# Building a nanobody against a bacterial protein-tyrosine-phosphatase

The target is a protein-tyrosine-phosphatase from bacteria, and the binder is a nanobody. Everything below, structures and outcomes alike, was computed; none of it was measured in an assay. Residues are numbered sequentially along each chain.

Target sequence: MSSSTEPVKVLFVCLGNICRSPVAEGVLRDKISEKGLVASVHIDSAGTGAWHVGEQPDRRMRLTARQFGVSLEDIRARKLADEDLWTFDHIFAMDRSNYEDICYLDASGAYHSRVQLFRTFDPSADSPDVPDPYYGGQDGFERVFEMVDRTCDAITEYLIEQHSLSAIGEPGRHK

Starting nanobody, the first template: QVQLQESGGGLVQAGGSLRLSCAASGNTFSSIYMGWYRQAPGKEREFVAAIIWNDSTRYADSVKGRFTISRDNAKNTVYLQMNSLKPEDTAVYYCASGFDLYWGQGTQVTVSS

Backbone model:
Amino acid sequence: MSSSTEPVKVLFVCLGNICRSPVAEGVLRDKISEKGLVASVHIDSAGTGAWHVGEQPDRRMRLTARQFGVSLEDIRARKLADEDLWTFDHIFAMDRSNYEDICYLDASGAYHSRVQLFRTFDPSADSPDVPDPYYGGQDGFERVFEMVDRTCDAITEYLIEQHSLSAIGEPGRHK
Amino acid sequence: QVQLQESGGGLVQAGGSLRLSCAASGNTFSSIYMGWYRQAPGKEREFVAAIIWNDSTRYADSVKGRFTISRDNAKNTVYLQMNSLKPEDTAVYYCASGFDLYWGQGTQVTVSS
């Protein structure tokens, strides 16, 4: 686990890093900020494919997130790298295929315990996958956002409990 | 590798009870999501119950009020308490981890009328 001087590091992974994992990054970042935990949690996202490296998130995902008050403007797509396996404390795969790709990259299995399916944290989930909205209409982006928002509530709670995180203004904390 | 081992199945009369156990082990095991599924002969495998890391639970409508999922994290074990059993509950019951990433071998539950 990270020390009291190092933030907990969280990575979201999907295929292209333009829809699902960027919105998870943005949503979790906002929830962590609302809890006063920005200094305690570092959040990033990456893709298993390289097709969109350097691009902003898909415009439709950016517009949808903005409608719900979440900015993705500063996120740029990047490829999942070997270093991510030991850099991040928690790696959340947006679907089963992403999970399998991450585990394949970790051939020795040394870091498999850090890798979880994102939807396992959603108490209402009946499927392991966040569907890829890329080829669908506006309803798909809204469903992904709602799914991500609900799941990130649970992940926020998990991170706080797992790592004993303290918000600004907790007893014993200076301003 | 993950190993899931179910136990507690058997033959029981309608109206009776059984308690299934699922012991989990392995260096890639995740206790975030544990679930029970079942498969009757000639039917597709169906969801029964799930429990997640904070003990939140979900049940299939057909078992709500009769079945209770619980866990003992110290033992890496998940339980399914099955009460008021009906013949239609007859199936092989499977433990699963990470939704459907890892499965046990299954345990037979047979409910006689």

## 1. N27Q + Y33L

Both substitutions fall in CDR1, the first binding loop. In the template, the binder's Asn27 makes only marginal contact with the target's Ser113, while its Tyr33 rests against the target's Thr120.

Modeling suggests that, upon N27Q + Y33L, the binder loses affinity for the target. The starting nanobody remains the template.

Gln27 has no lasting contact with the target, and Leu33 still touches Thr120. Elsewhere, the binder's Gln1 reaches His112, but its Arg58 no longer touches Asp126. Leucine also lacks tyrosine's ring and hydroxyl, which may contribute, though the two substitutions can't be separated.

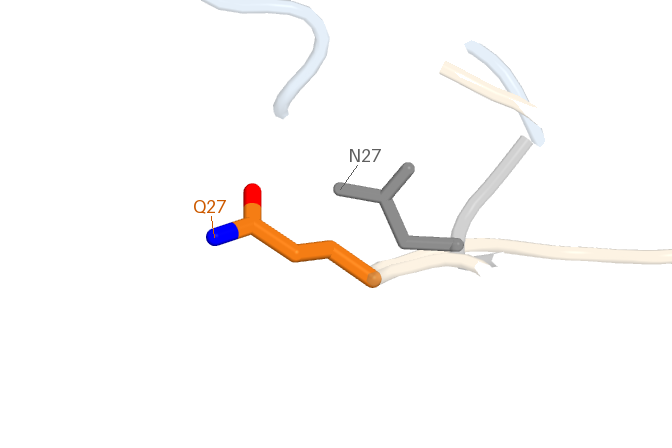
Close-up of N27Q, with the old side chain in gray and the new one in orange; no target residue, which would be blue, is close enough to be drawn. These views use one predicted model apiece and draw its polar contacts as dashes; the text counts only contacts that most of the models share.

## 2. F29R + I32V

CDR1 changes again. The binder's Phe29 has no lasting contact with the target. Its Ile32 sits against the target's Thr120, Phe121 and Tyr158.

Carrying F29R + I32V, the binder is predicted to be improved in binding relative to the template. This design becomes the new template.

Arg29 uses its side chain to hydrogen-bond with His90 and with the backbone of Asp89. It also lies against Gln116 and hydrogen-bonds to it through its own backbone. Val32 keeps all three of isoleucine's contacts. The new polar contacts of Arg29 are a likely source of the gain, although neither substitution is tested alone.

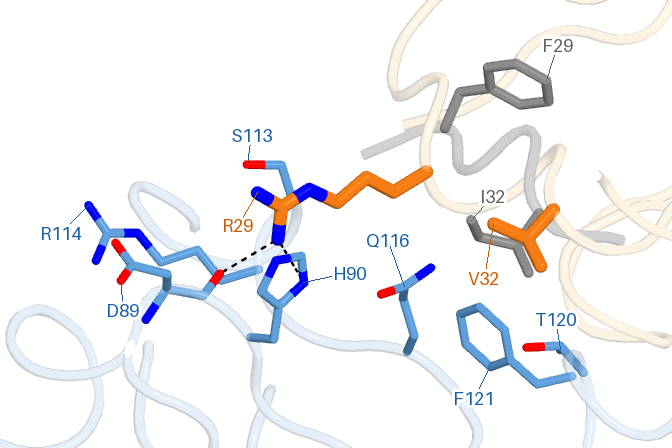
Close-up of F29R and I32V, with target residues including Asp89, His90, Gln116, Thr120 and Phe121.

## 3. Y33F + G98Q + D100E

One substitution is in CDR1 and two are in CDR3, the third loop. The binder's Tyr33 touches Thr120, and its Gly98 only grazes Leu117 and Thr120. Its Asp100 forms a salt bridge with the target's Arg96.

Predicted status of Y33F + G98Q + D100E: affinity diminished versus the template, which stays as it was.

Phe33 keeps the Thr120 contact. Gln98 gains hydrogen bonds to Tyr99 and to the backbone of Leu117, and the binder's Leu101 now touches Arg96. Glu100, however, has no lasting contact with the target. The missing salt bridge may outweigh the new hydrogen bonds, but three substitutions arrived together.

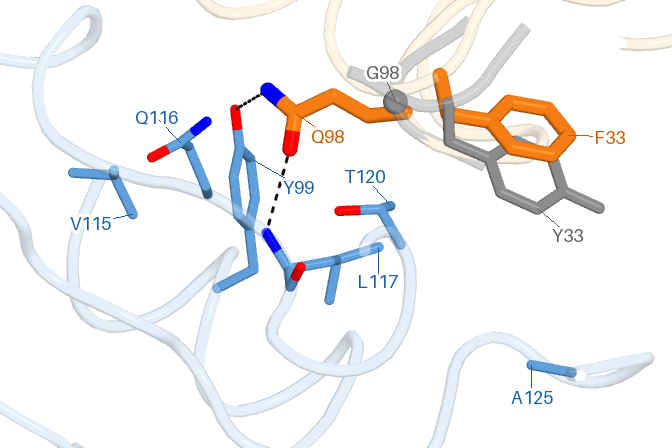
Close-up of Y33F and G98Q, with target residues including Tyr99, Gln116, Leu117 and Thr120.

## 4. W53L + L101Y

The binder's Trp53, in CDR2, lies against the target's Phe121, Glu157, Tyr158 and Glu161. Its Leu101, in CDR3, sits against Tyr99 and Leu117.

In the W53L + L101Y variant, the interaction with the target is predicted to be strongly weakened. The template is unchanged.

The model doesn't place this variant reliably, so its new contacts can't be read. Leucine is greasy but has no aromatic ring to set beside Phe121 and Tyr158, which could account for part of the loss. How much belongs to L101Y is unknown.

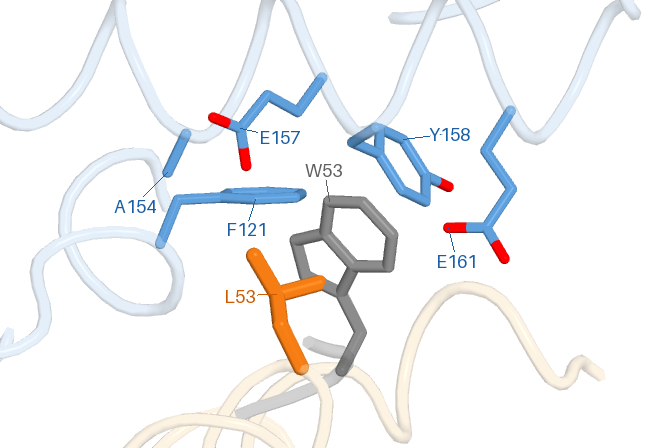
Close-up of W53L, with target residues Phe121, Ala154, Glu157, Tyr158 and Glu161.

## 5. Y33Q + D100E

Here the binder's Tyr33, beside Thr120, becomes glutamine. Asp100, paired with Arg96, becomes glutamate, which has the same charge on a longer side chain.

Y33Q + D100E is classed by the model as affinity-reducing, so the template holds.

Gln33 still touches Thr120, and this time Glu100 does keep the salt bridge with Arg96. The listed contacts therefore don't explain the loss. Keeping the charge at position 100 was not enough to preserve predicted affinity in this pair.

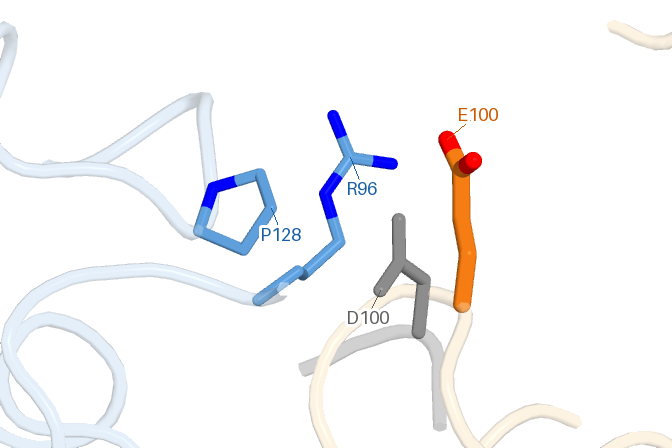
Close-up of D100E, with target residues Arg96 and Pro128.

## 6. W53F

This is a single substitution in CDR2. The binder's Trp53 covers Phe121, Glu157, Tyr158 and Glu161, and phenylalanine offers a smaller aromatic ring.

For binding to the target, W53F is predicted to be highly beneficial. It is carried forward in the new template.

Phe53 still touches Phe121, Glu157 and Tyr158. It gives up Glu161 and picks up Ala154. Next to it, the binder's Asn54 gains a hydrogen bond to Glu157. The smaller ring probably suits this patch better while staying aromatic.

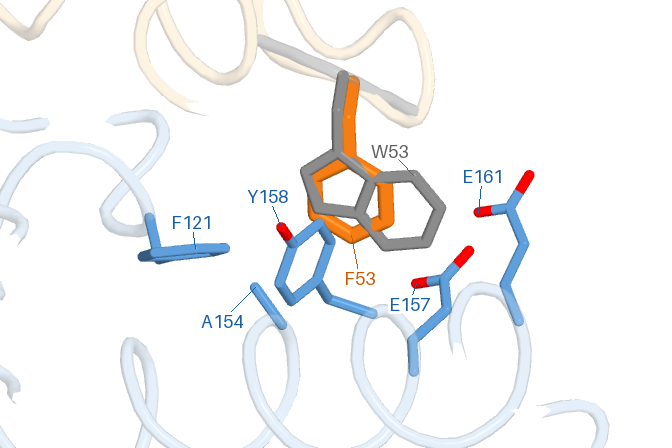
Close-up of W53F, with target residues Phe121, Ala154, Glu157, Tyr158 and Glu161.

## 7. F53N

The same CDR2 position changes again. The binder's Phe53, now in contact with Phe121, Ala154, Glu157 and Tyr158, becomes asparagine, which is smaller and polar.

Modeling suggests that, upon F53N, the binder loses much of its affinity for the target. Phe53 stays in the template.

No reliable placement comes out of the model, so there are no new contacts to describe. Asparagine brings neither a ring nor a greasy surface to Phe121 and Tyr158, which is the likely problem.

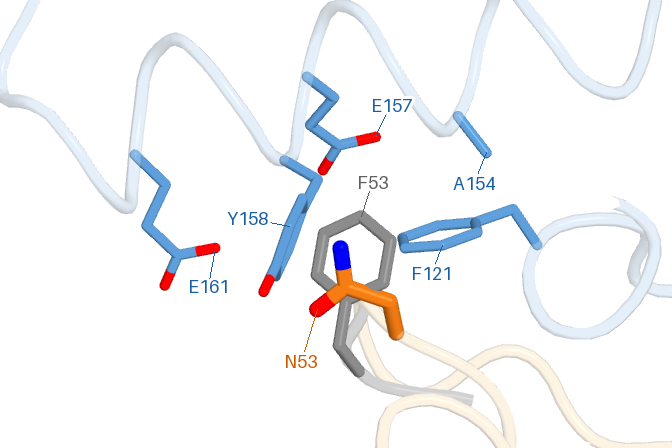
Close-up of F53N, laid onto the earlier design's pose, with target residues Phe121, Ala154, Glu157, Tyr158 and Glu161.

## 8. D100G

In CDR3, the binder's Asp100 holds its salt bridge with the target's Arg96. Glycine removes the side chain altogether.

Carrying D100G, the binder is predicted to be impaired in binding relative to the template, which keeps Asp100.

Gly100 has no lasting contact with the target. The binder's Tyr33 gains a hydrogen bond to the backbone of Ala125, evidently without making up the difference. With only one substitution here, loss of the charge pairing with Arg96 is the natural inference.

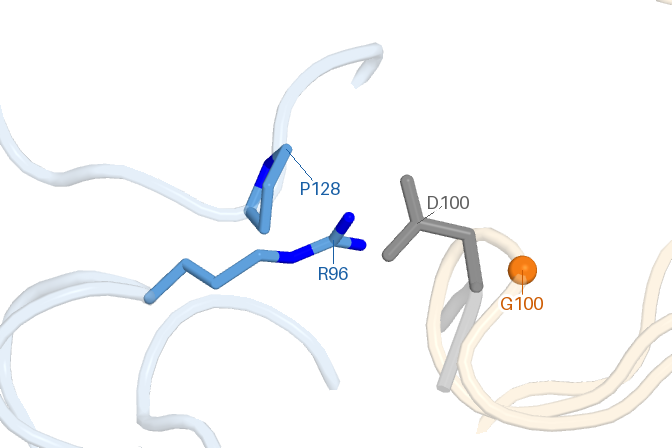
Close-up of D100G, with target residues Arg96 and Pro128.

## 9. V32E + G98R + L101P

The binder's Val32, in CDR1, sits against Thr120, Phe121 and Tyr158. In CDR3, Gly98 grazes Leu117 and Thr120, and Leu101 lies on Tyr99 and Leu117.

Predicted status of V32E + G98R + L101P: affinity greatly diminished versus the template, which is retained.

The variant has no dependable modeled position, so its contacts are unknown. A negatively charged glutamate is a poor match for the greasy ring of Phe121, which may be one factor. The three substitutions can't be told apart.

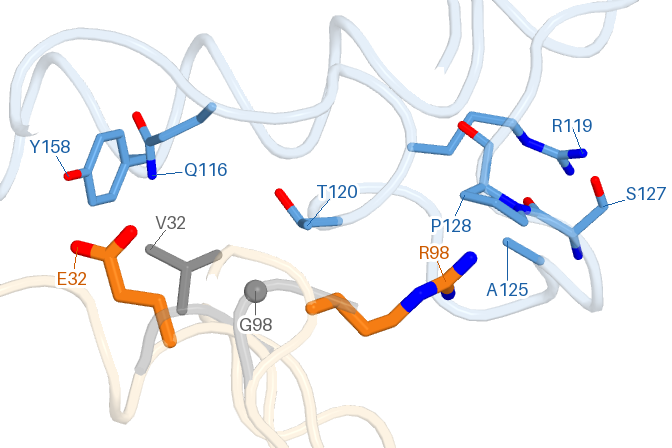
Close-up of V32E and G98R, laid onto the earlier design's pose, with target residues including Gln116, Arg119, Thr120 and Tyr158.

## 10. Y33R

This CDR1 substitution stands alone. The binder's Tyr33 touches the target's Thr120, and arginine replaces its ring with a long, positively charged side chain.

In the Y33R variant, the interaction with the target is predicted to be about preserved. The template keeps Tyr33.

Arg33 still touches Thr120 and adds side-chain hydrogen bonds to the backbones of Asp122, Pro123 and Ala125. Why these bring no predicted gain isn't clear from the contacts.

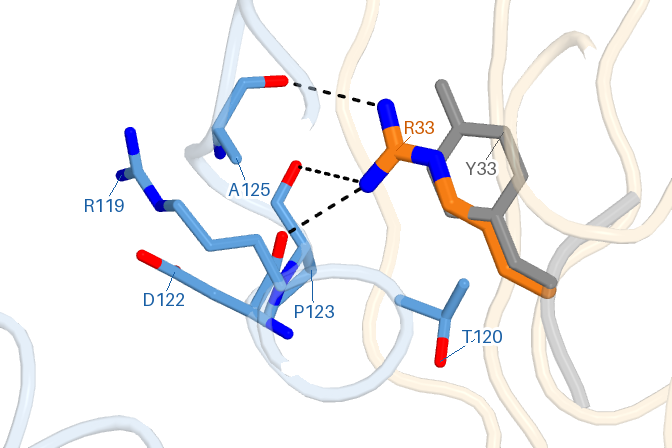
Close-up of Y33R, with target residues Arg119, Thr120, Asp122, Pro123 and Ala125.

## 11. Y33R + G98A + D100G

Y33R returns with two CDR3 substitutions. In the template, Tyr33 touches Thr120, Gly98 grazes Leu117 and Thr120, and Asp100 pairs with Arg96.

Y33R + G98A + D100G is classed by the model as roughly affinity-neutral, and it is not carried forward.

Arg33 touches Thr120 and hydrogen-bonds to the backbones of Asp122 and Ala125. Ala98 makes the same slight contacts as glycine, while Gly100 loses the salt bridge. Since D100G alone was predicted to hurt, its companions may offset that cost here.

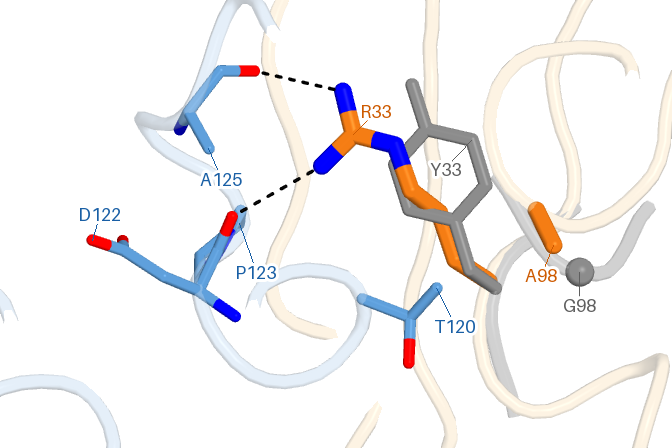
Close-up of Y33R and G98A, with target residues Thr120, Asp122, Pro123 and Ala125.

## 12. Y33R + D55G + G98A

Y33R and G98A now come with a CDR2 substitution, and Asp100 stays in place. The binder's Asp55 has no lasting contact with the target. Tyr33 touches Thr120, and Gly98 grazes Leu117 and Thr120.

For binding to the target, Y33R + D55G + G98A is predicted to be beneficial. All three substitutions enter the new template.

Arg33 again touches Thr120 and hydrogen-bonds to the backbones of Asp122 and Ala125. Ala98 still makes only slight contact, and Gly55 makes none that lasts. The binder's Arg58 loses its hydrogen bond to the backbone of Ala125. The contacts don't explain the gain, and Y33R alone was neutral, so the credit can't be assigned.

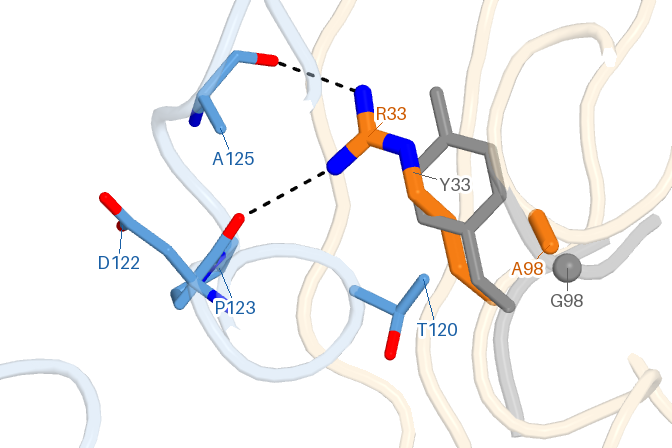
Close-up of Y33R and G98A, with target residues Thr120, Asp122, Pro123 and Ala125.

## 13. D100Q + L101I

Two neighbors in CDR3 change. The binder's Asp100 is salt-bridged to Arg96, and its Leu101 sits against Tyr99 and Leu117.

Modeling suggests that, upon D100Q + L101I, the binder loses affinity for the target. The template stands.

Ile101 keeps both of leucine's contacts, but Gln100 has no lasting contact with the target. Glutamine is uncharged and can't form a salt bridge with Arg96, which is the likelier cause.

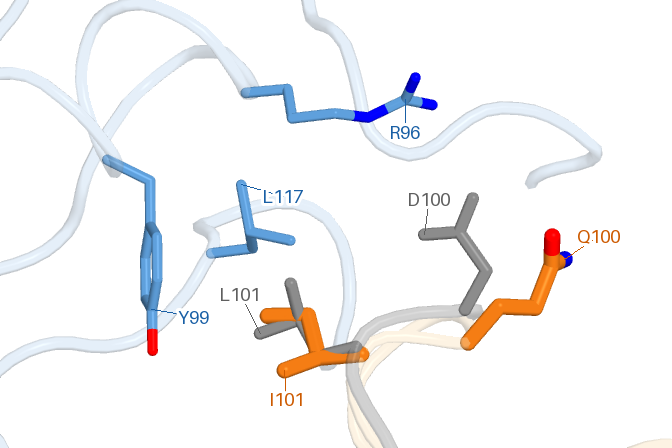
Close-up of D100Q and L101I, with target residues Arg96, Tyr99 and Leu117.

## 14. F53W

Tryptophan returns to position 53 in CDR2, now in the current template. The binder's Phe53 touches Phe121, Ala154, Glu157 and Tyr158.

Carrying F53W, the binder is predicted to be impaired in binding relative to the template, so Phe53 stays.

Trp53 regains Glu161 and loses Ala154, while keeping Phe121, Glu157 and Tyr158. This agrees with the earlier W53F result: an aromatic ring belongs here, but the larger one probably fits less well.

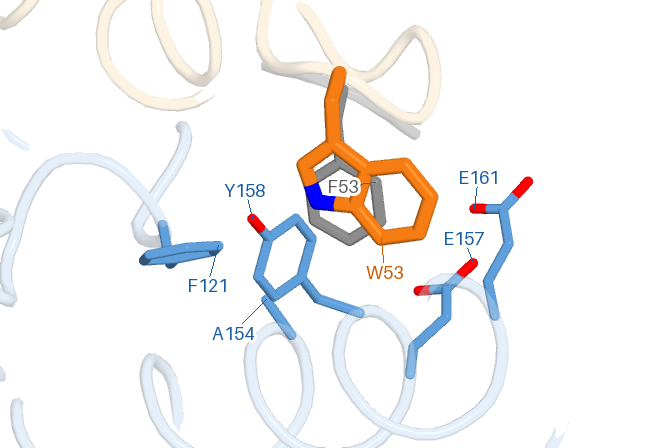
Close-up of F53W, with target residues Phe121, Ala154, Glu157, Tyr158 and Glu161.

## 15. R33N

The binder's Arg33, in CDR1, touches Thr120 and hydrogen-bonds to the backbones of Asp122 and Ala125. Asparagine is shorter and uncharged.

Predicted status of R33N: affinity greatly diminished versus the template, which keeps Arg33.

Asn33 touches Thr120 and hydrogen-bonds to its backbone, but the bonds to Asp122 and Ala125 are gone. Around it, Gln1 bonds to His112, Arg29 to the backbone of Ser113, and Phe53 touches Pro123. Meanwhile, Arg29 loses its backbone hydrogen bond to Gln116, and Val32 leaves Phe121 and Tyr158. The shorter side chain probably can't replace arginine's reach.

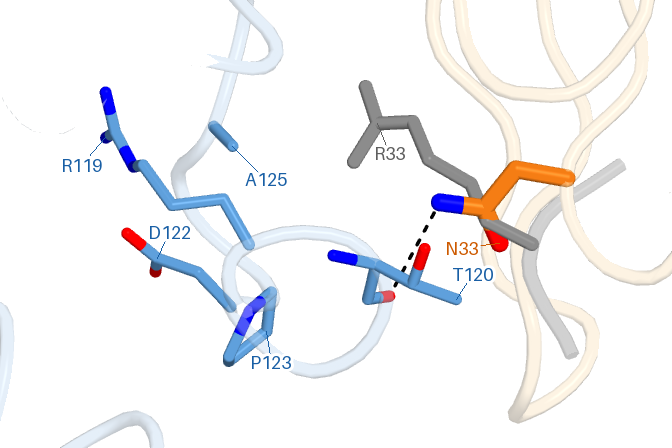
Close-up of R33N, with target residues Arg119, Thr120, Asp122, Pro123 and Ala125.

## The final design

The best design is the template from trial 12, which carries F29R, I32V, Y33R, W53F, D55G and G98A. It is predicted to bind far better than the starting nanobody.

Final sequence: QVQLQESGGGLVQAGGSLRLSCAASGNTRSSVRMGWYRQAPGKEREFVAAIIFNGSTRYADSVKGRFTISRDNAKNTVYLQMNSLKPEDTAVYYCASAFDLYWGQGTQVTVSS

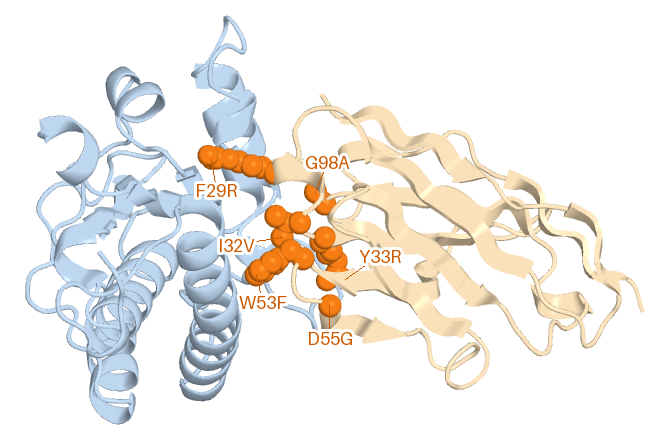
The whole final complex, with the target in pale blue, the binder in pale orange, and the side chains that differ from the start as orange spheres.

## What this target wants from a binder

The predictions speak most clearly about position 53. The patch formed by the target's Phe121, Ala154, Glu157 and Tyr158 favors an aromatic side chain, and phenylalanine beats tryptophan in both directions tested. Asparagine there is strongly disfavored, and leucine appeared only in a design that lost heavily.

Position 100 favors aspartate, facing the target's Arg96. Glycine alone was worse, and glutamate and glutamine appeared only in losing combinations. One combination containing glycine did break even, so the salt bridge is valuable but perhaps not indispensable.

Position 33 accepts arginine, which reaches the target's backbone around Asp122 and Ala125. It was neutral as a replacement for tyrosine, yet changing it to asparagine later was very costly. Leucine, phenylalanine and glutamine all appeared only in losing combinations.

At positions 29 and 32, the predictions favor arginine near Asp89, His90 and Gln116, together with a small greasy side chain against Thr120, Phe121 and Tyr158. These two were improved as a pair, so their shares are unknown. A charge at position 32 looks risky, though it was tested only alongside other changes.

Leu101 is best kept against Tyr99 and Leu117, since every design that replaced it lost, always with other substitutions present. Alanine at 98 and glycine at 55 belong to a winning combination, but neither has been shown to help alone. The binder's Ile52, Asn54, Ser56, Arg58 and Phe99 also touch the target in the final model. They were never varied, so their importance remains open.